# Designing a minibinder against a cupin family protein

The target is a quercetin dioxygenase-like cupin family protein from Actinomycetes.

Target sequence: MNATDPANAADSAAGPDATVATDPAGQMTVLDLISDAPAPDPSRDRGAVHRHHSGDGANIITFSFAPGQSWPDHEAAHPITVQCLAGTLEFTVGERTVRLDPGVIVHLPAHVRHAVAAPADAGEPVNLLLLTMLT

Starting binder sequence: MISYVDVENKRGRRYRIKIDMAYRPKRGRYVLDIEVRDRGGYIEHLYFFSSSSIEELLRQLRAVIEKVRQ

Co-folded model of the target and the binder:
């Protein structure tokens, strides 16, 4: 009855997960953001953007930048997190610029203006931003 | 419900605006997804709004359309 939940142990032998009316696995959305990343058009100033998922509590969006491309100063109506999935990206709020190295994540409240850019000397042809909008 | 509106700005550039408004019953809120695409299909702007007030979402939609027309 306590905090020790025997659910994992007791139960799986009957194959109940295949017969559950509201299958929790069916509620799981799996996205391959690298494979499904939008292709940037290097002749444009702006990176490409794709909304992969508009779900309960989150929108999952990627931006793809060729070297030197950017998304200029803008804001979201919801809080966001951003992180770099591939390549080199710089993230700017006001006067502060942060390099999105592996393991770095930025959180912004709603309505905070921000900008993103791949440096002109970025070594990779596609520099990929994950933006998770917290809805 | 998905709707499309074609808009020309003051410089003669044409955009297609994809408007997707839906009700999310789990949250008791309306959501509004807007994609603004140029003639080549490249997204220039992406918006998402959520409100319990449909009137607020319609105000946001009008503001986006007006901005695109600039």

All structures and binding outcomes here are computed predictions, not measurements.

## Round 1: Y42L/E44D

On this prediction, Y42L/E44D would make binding much weaker. In the starting binder, loop residue Tyr42 rests against target Asp41, Arg44, Gly47 and Ala48 and hydrogen-bonds to the backbone there, while Glu44, on strand 4, pairs with target Arg44. The variant cannot be placed reliably. Losing the ring and hydroxyl is a plausible cause, though the shorter acid may contribute. The starting design remains the current lead.

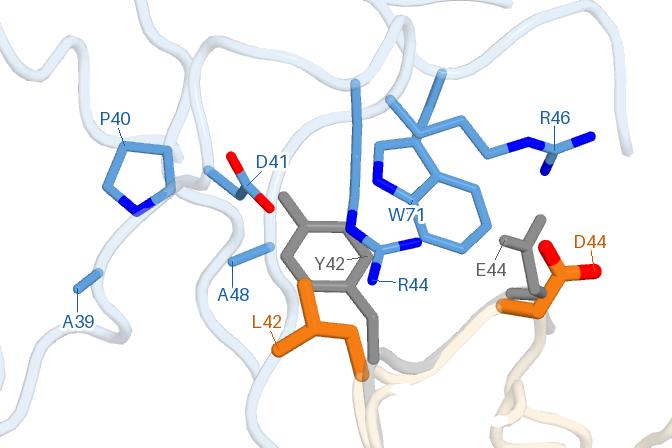
Y42L/E44D laid onto the earlier pose, with old side chains gray, new ones orange, and target residues, including Asp41, Arg44 and Arg46, blue. In every panel, a dashed line is a polar contact in that particular model; the text counts only contacts that most of the models share.

## Round 2: D33N/E35D

The D33N/E35D variant's predicted grip on the target is tighter than before. On binder strand 3, Asp33 and Glu35 both form salt bridges with target Arg51. Neutral Asn33 stays against that arginine and hydrogen-bonds to it and to target Ser54 and Asn59, while Asp35 only grazes it. An amide both donates and accepts hydrogen bonds, which may suit this polar patch. Both swaps carry forward.

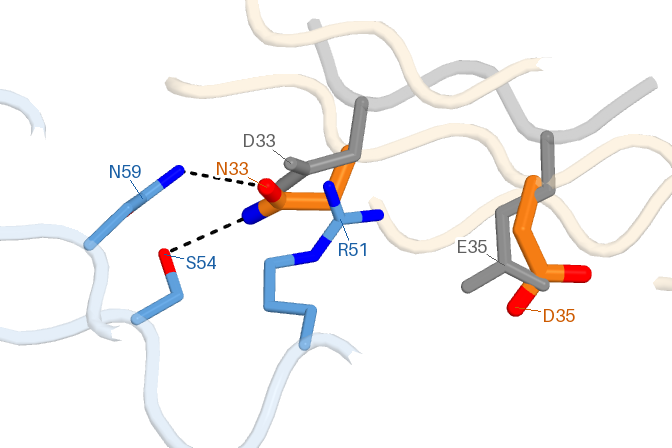
D33N/E35D beside target Arg51, Ser54 and Asn59.

## Round 3: R24W/E44V/H45E

Against the current lead, R24W/E44V/H45E likely loses on predicted binding. Arg24, on binder strand 2, hydrogen-bonds to the backbone of target Ser54 and Gly55, whereas Trp24 merely lies against Gly55 and Asp56 in a shifted pose. On strand 4, Val44 keeps a backbone bond to target Arg46, and Glu45 gains a salt bridge to it. The bonds lost at position 24 may outweigh that gain. The swaps are dropped.

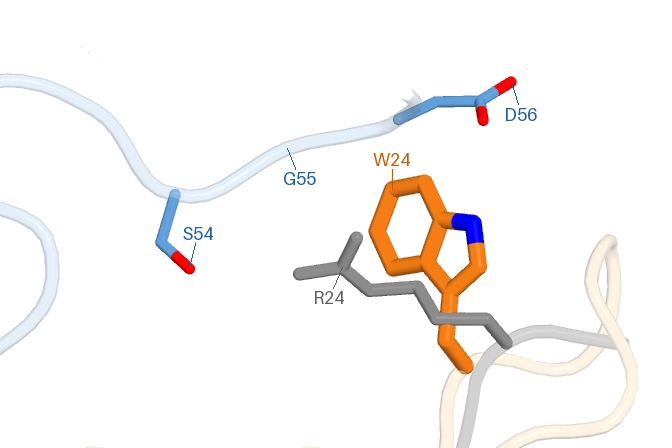
R24W beside target Ser54, Gly55 and Asp56.

## Round 4: I34E/L46Y

Modelled binding by the I34E/L46Y variant trails far behind that of the current lead. Binder Ile34, on strand 3, makes a backbone hydrogen bond to target Arg51 that Glu34 lacks. On strand 4, Tyr46 meets target Arg51 and Ile61 but gives up leucine's contact with Val49. The binder shifts, its Asp20 pairing with target Arg51 and its Tyr42 no longer resting on target Arg46. Either the new charge or the larger ring could upset the fit, and neither is kept.

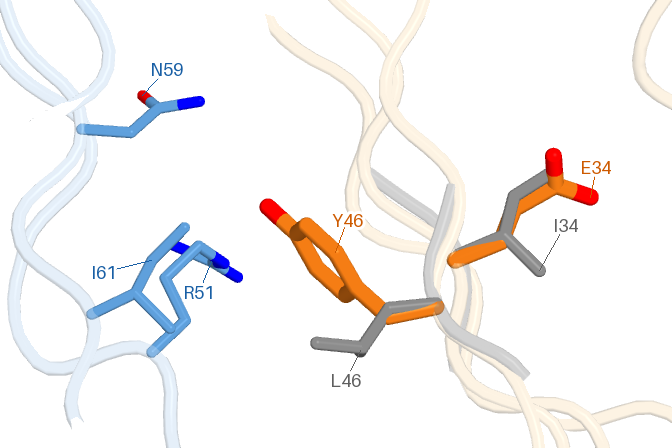
I34E/L46Y near target Arg51, Asn59 and Ile61, with the old binder laid onto the new pose.

## Round 5: K26R/E44L/F48Y

It would seem that K26R/E44L/F48Y leaves predicted affinity higher. Binder loop residue Lys26 has no lasting contact in the current lead, but Arg26 forms a salt bridge with target Asp56 as the pose adjusts. Binder Leu44 retains the backbone bond to target Arg46, and Tyr48, on strand 4, covers target Asn59, His78, Met133 and Thr135 as phenylalanine does. The salt bridge is a plausible contributor, but the swaps are not tested separately. All three carry forward.

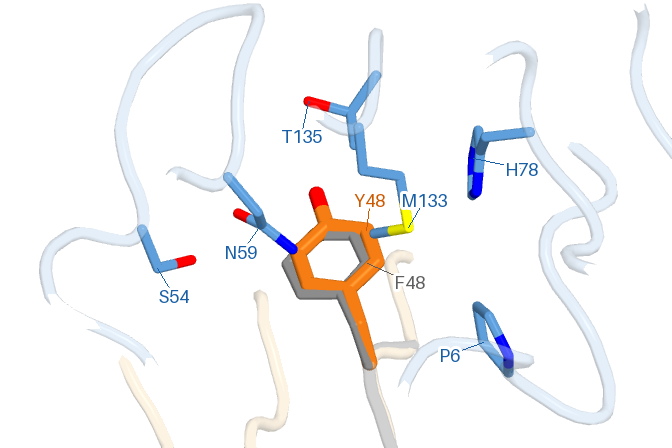
F48Y near target Asn59, His78, Met133 and Thr135, with the old binder laid onto the new pose.

## Round 6: L46W/Y48W/Q60M

Next to the current lead, the L46W/Y48W/Q60M variant is predicted to bind far worse. Binder Trp46 keeps target Val49 but trades Arg51 and Ile61 for Phe63 and Trp71. Binder Trp48 retains tyrosine's partners, and position 60, on the helix, stays uninvolved. The pose moves, and binder Ile34 loses its backbone bond to target Arg51, although Asp35 gains a salt bridge there. The indoles may be too bulky, and the variant is set aside.

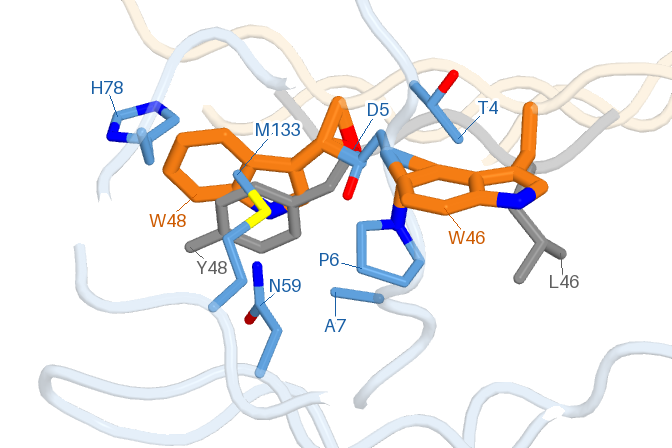
L46W and Y48W with target residues including Asn59, His78 and Met133.

## Round 7: V31S/S50W

On this prediction, V31S/S50W would make binding little different. Binder Ser31, on strand 3, loses valine's faint contact with target Ser54, while Trp50, on strand 4, only brushes target His78. Binder Arg27 and Arg29 gain bonds to the backbone of target Thr135, but binder Arg24, Ile34 and Leu46 give up contacts. Gains and losses may cancel, and the current lead stands.

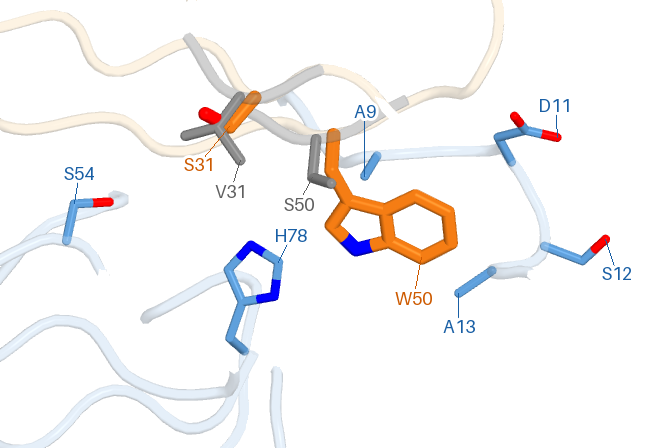
V31S/S50W with target residues including Ser54 and His78.

## Round 8: G40D

The G40D variant's computed grip on the target is tighter than before. Binder loop residue Gly40 has no stable partner, whereas Asp40 forms a salt bridge with target Arg44. As the only swap, it earns the credit, probably because it adds negative charge beside an arginine that binder Asp38 also engages. It joins the current lead.

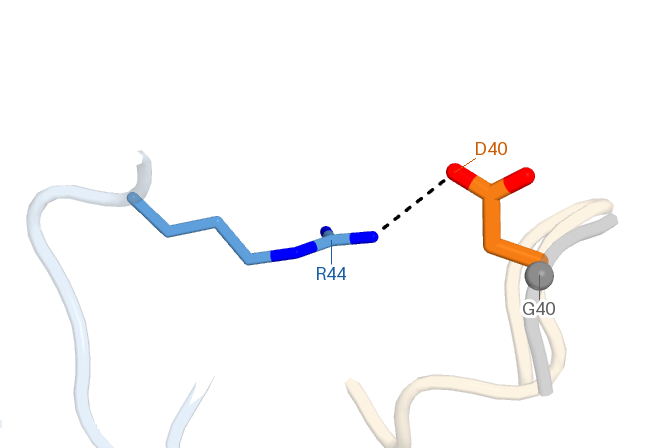
G40D beside target Arg44.

## Round 9: R37E/R69K

Against the current lead, R37E/R69K likely ties on predicted binding. Binder positions 37, on strand 3, and 69, on the helix, hold no lasting target contact before or after. Elsewhere, binder Asp35 and Tyr47 gain bonds to target Arg51, while binder Leu46 parts from target Ile61, with no evident net effect. Neither swap is kept.

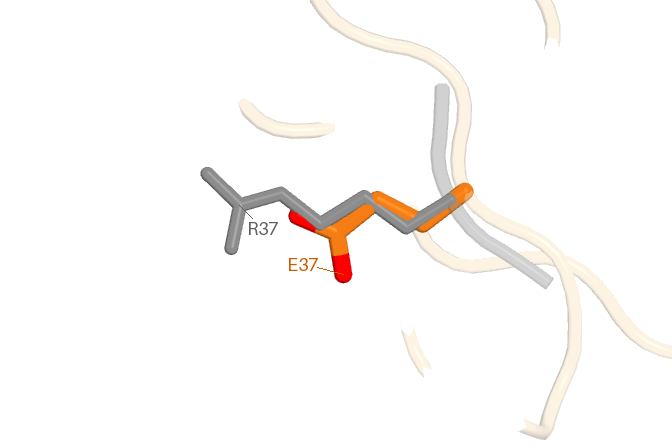
R37E, with no target residue near enough to draw.

## Round 10: D20E/L61A/Q70E

Computed binding by the D20E/L61A/Q70E variant resembles that of the current lead. These binder positions, on strand 2, the helix and the chain's end, do not engage the target in either form, which may explain the tie. Binder Arg24 loses its bond to the backbone of target Gly55 at no apparent cost. The current lead is unchanged.

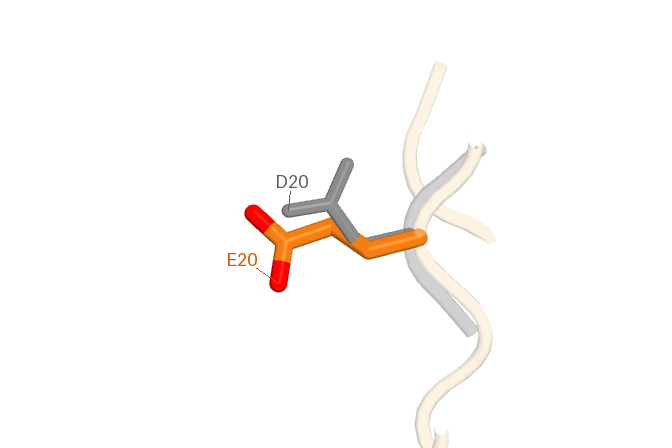
D20E, with no target residue within drawing range.

## Round 11: M21L/H45E/Y47P

It would seem that M21L/H45E/Y47P leaves expected affinity about where it was. Binder positions 21 and 45 make no persistent contact, so the Glu45 salt bridge of round 3 does not recur. On strand 4, Tyr47 only skims target Arg51, whereas Pro47 and its neighbour Leu46 form backbone hydrogen bonds with it. The contacts do not explain why this brings no gain. The swaps are not retained.

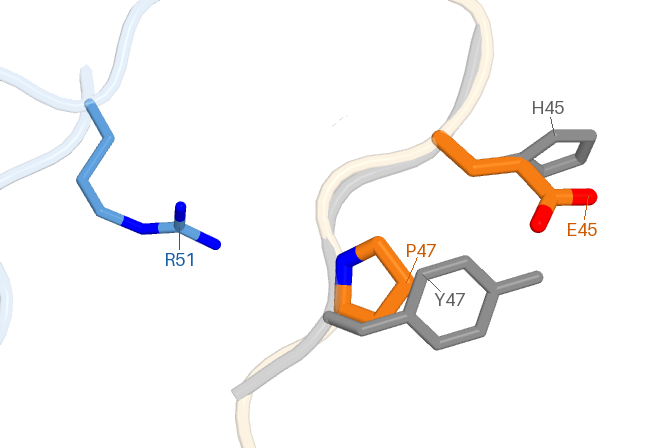
Y47P and H45E with target Arg51.

## Round 12: S3A/R62E

Next to the current lead, the S3A/R62E variant is predicted to bind about equally well. Binder positions 3, on strand 1, and 62, on the helix, lack stable target partners either way, which probably lets even a charge reversal pass unnoticed. The current lead stays.

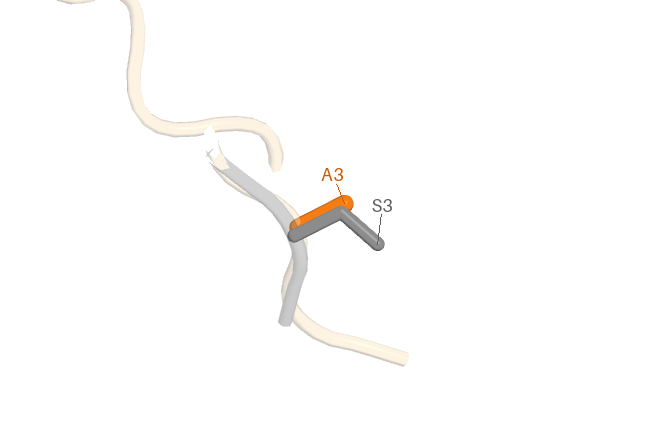
S3A, with no target residue close enough to show.

## Round 13: D40R/L44E/Y48F

On this prediction, D40R/L44E/Y48F would make binding weaker. Binder Arg40 pairs with target Asp41 but puts a like charge beside target Arg44, the former partner of Asp40. Binder Glu44 loses the backbone bond to target Arg46, while Phe48 keeps tyrosine's neighbours. In the shifted pose, binder Tyr42 loses its bonds to the backbone of target Arg46 and Gly47. Repulsion may unsettle this loop, outweighing contacts gained by binder Arg24, Asn33 and Tyr47. The swaps are dropped.

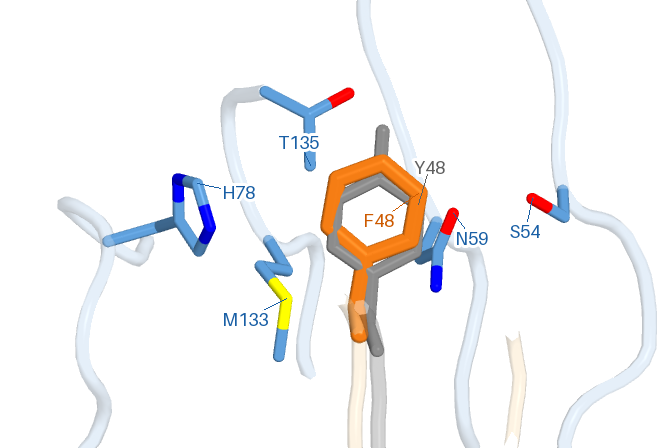
Y48F near target Asn59, His78, Met133 and Thr135.

## Round 14: N33D/L46I/R69A

The N33D/L46I/R69A variant's modelled grip is looser than that of the current lead. Binder Asp33 exchanges asparagine's hydrogen bonds to target Arg51 and Ser54 for a salt bridge with Arg51, which also gains bonds from binder Asp35 and Tyr47. Binder Ile46 keeps leucine's partners, and position 69 remains uninvolved. Together with round 2, this suggests a preference for the amide, though isoleucine's branching may also matter. None is kept.

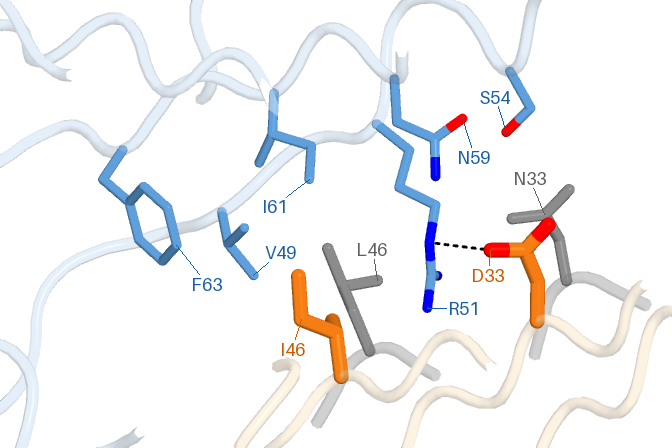
N33D and L46I near target Val49, Arg51, Ser54 and Ile61.

## Round 15: N33D/D38G/I43G

Against the current lead, N33D/D38G/I43G likely loses heavily on predicted binding. Besides the binder's Asn33 amide, the swaps remove two loop side chains: Asp38, which pairs with target Arg44, and Ile43, which leans on target Val49. No dependable bound arrangement emerges. Lost contacts and the flexibility of added glycines could both be responsible, and the variant is discarded.

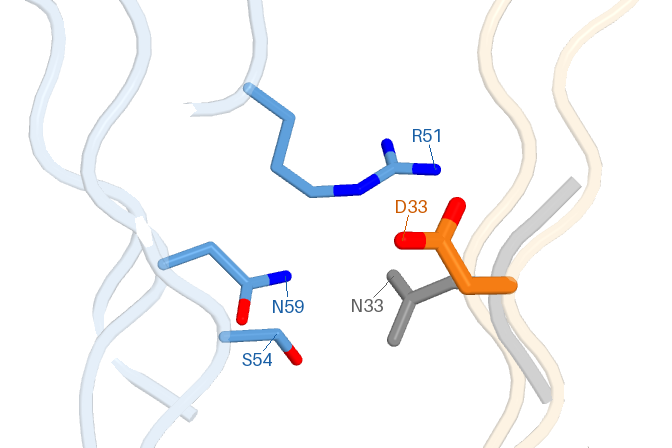
N33D laid onto the earlier pose, near target Arg51, Ser54 and Asn59.

## Round 16: E8V/K10S

Predicted binding by the E8V/K10S variant resembles that of the current lead. Binder positions 8, on strand 1, and 10, in the following loop, have no regular target contact before or after. That may be why they tolerate change, even though the pose moves. Neither swap carries forward.

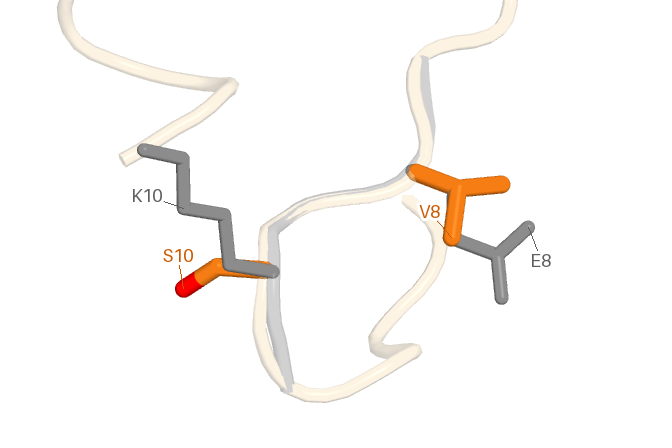
E8V/K10S with the old binder laid onto the new pose and no target residue near enough to draw.

## Round 17: R24V

It would seem that R24V leaves predicted affinity lower. Binder Arg24 hydrogen-bonds to target Ser54 and to the backbone of Ser54 and Gly55, whereas short, nonpolar Val24 finds no partner. The pose shifts, and binder Ile34 loses its backbone bond to target Arg51. This lone swap isolates the arginine's value, which probably lies in its reach and hydrogen-bond donors. Arg24 stays.

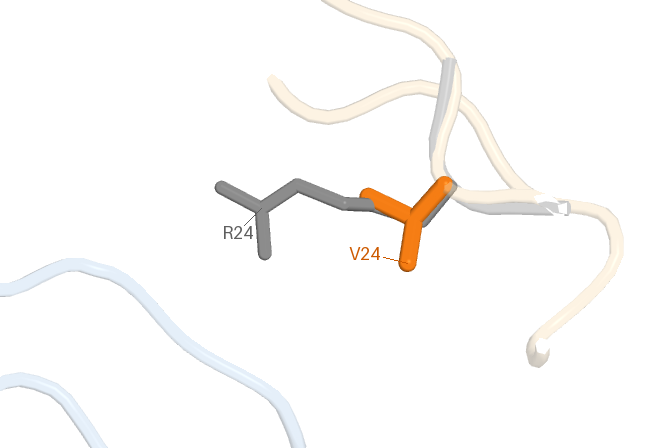
R24V with the old binder laid onto the new pose and no target residue within drawing range.

## Round 18: R24F/R26E/Y48K

Next to the current lead, the R24F/R26E/Y48K variant is expected to bind far worse. Its placement is uncertain, so only the old contacts offer clues. In the binder, Phe24 lacks arginine's donors, Glu26 would face target Asp56 with a like charge, and Lys48 removes the ring that covers target His78 and Met133. Any of these could contribute, and none is kept.

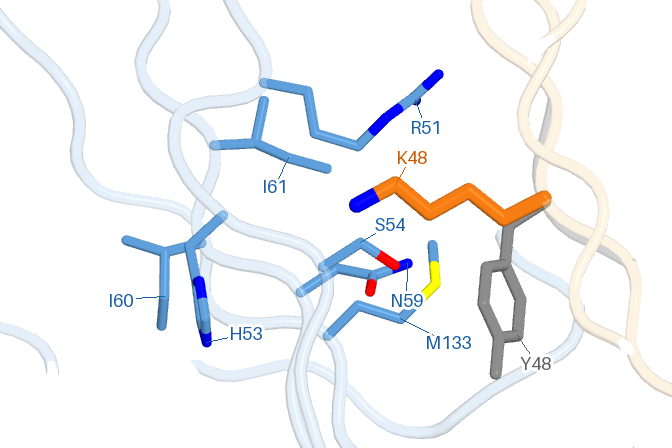
Y48K laid onto the earlier pose, with target residues including Asn59, Ile61 and Met133.

## What the target wants from a binder

The best design is that of round 8, carrying K26R/D33N/E35D/G40D/E44L/F48Y. It is predicted to bind far better than the start, with a confidently modelled interface.

Final binder sequence: MISYVDVENKRGRRYRIKIDMAYRPRRGRYVLNIDVRDRDGYILHLYYFSSSSIEELLRQLRAVIEKVRQ

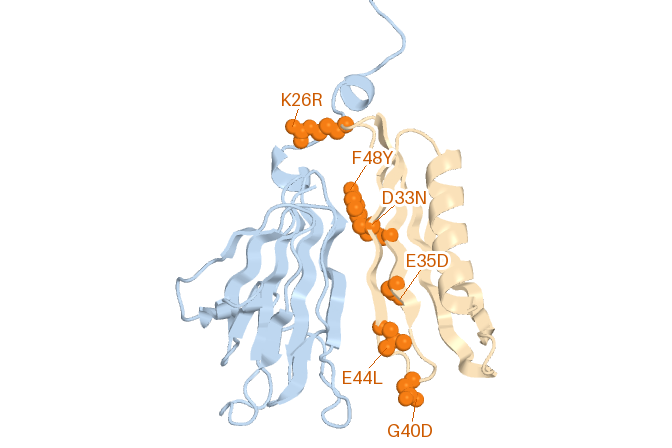
The final complex, with the target pale blue, the binder pale orange, and side chains that differ from the start as orange spheres.

The predictions favor opposite charges at two target loops. Binder arginines at 26 and 27 pair with target Asp56, while Arg24 hydrogen-bonds to nearby target Ser54 and Gly55. Binder aspartates at 38 and 40 pair with target Arg44. Among these, Arg24 and Asp40 have the support of single swaps; the other preferences are inferred from contacts and combined edits.

At target Arg51, the predictions favor a neutral amide at binder position 33, accompanied by a backbone bond from Ile34. Binder Tyr42 supplies a ring and hydrogen bonds around target Arg46 to Ala48, and binder Leu44 adds a backbone bond there. Medium aliphatic side chains at binder positions 43 and 46 cover target Val49, with Leu46 also reaching target Arg51 and Ile61. A single aromatic ring at binder position 48 suits target Asn59, His78, Met133 and Thr135.

The changes to avoid, on these predictions, are hydrophobic replacements for binder Arg24, like charges facing target Arg44 or Asp56, bulky rings at binder position 46, and stripping contacts from the binder's 38–43 loop. Swaps away from the interface make little predicted difference.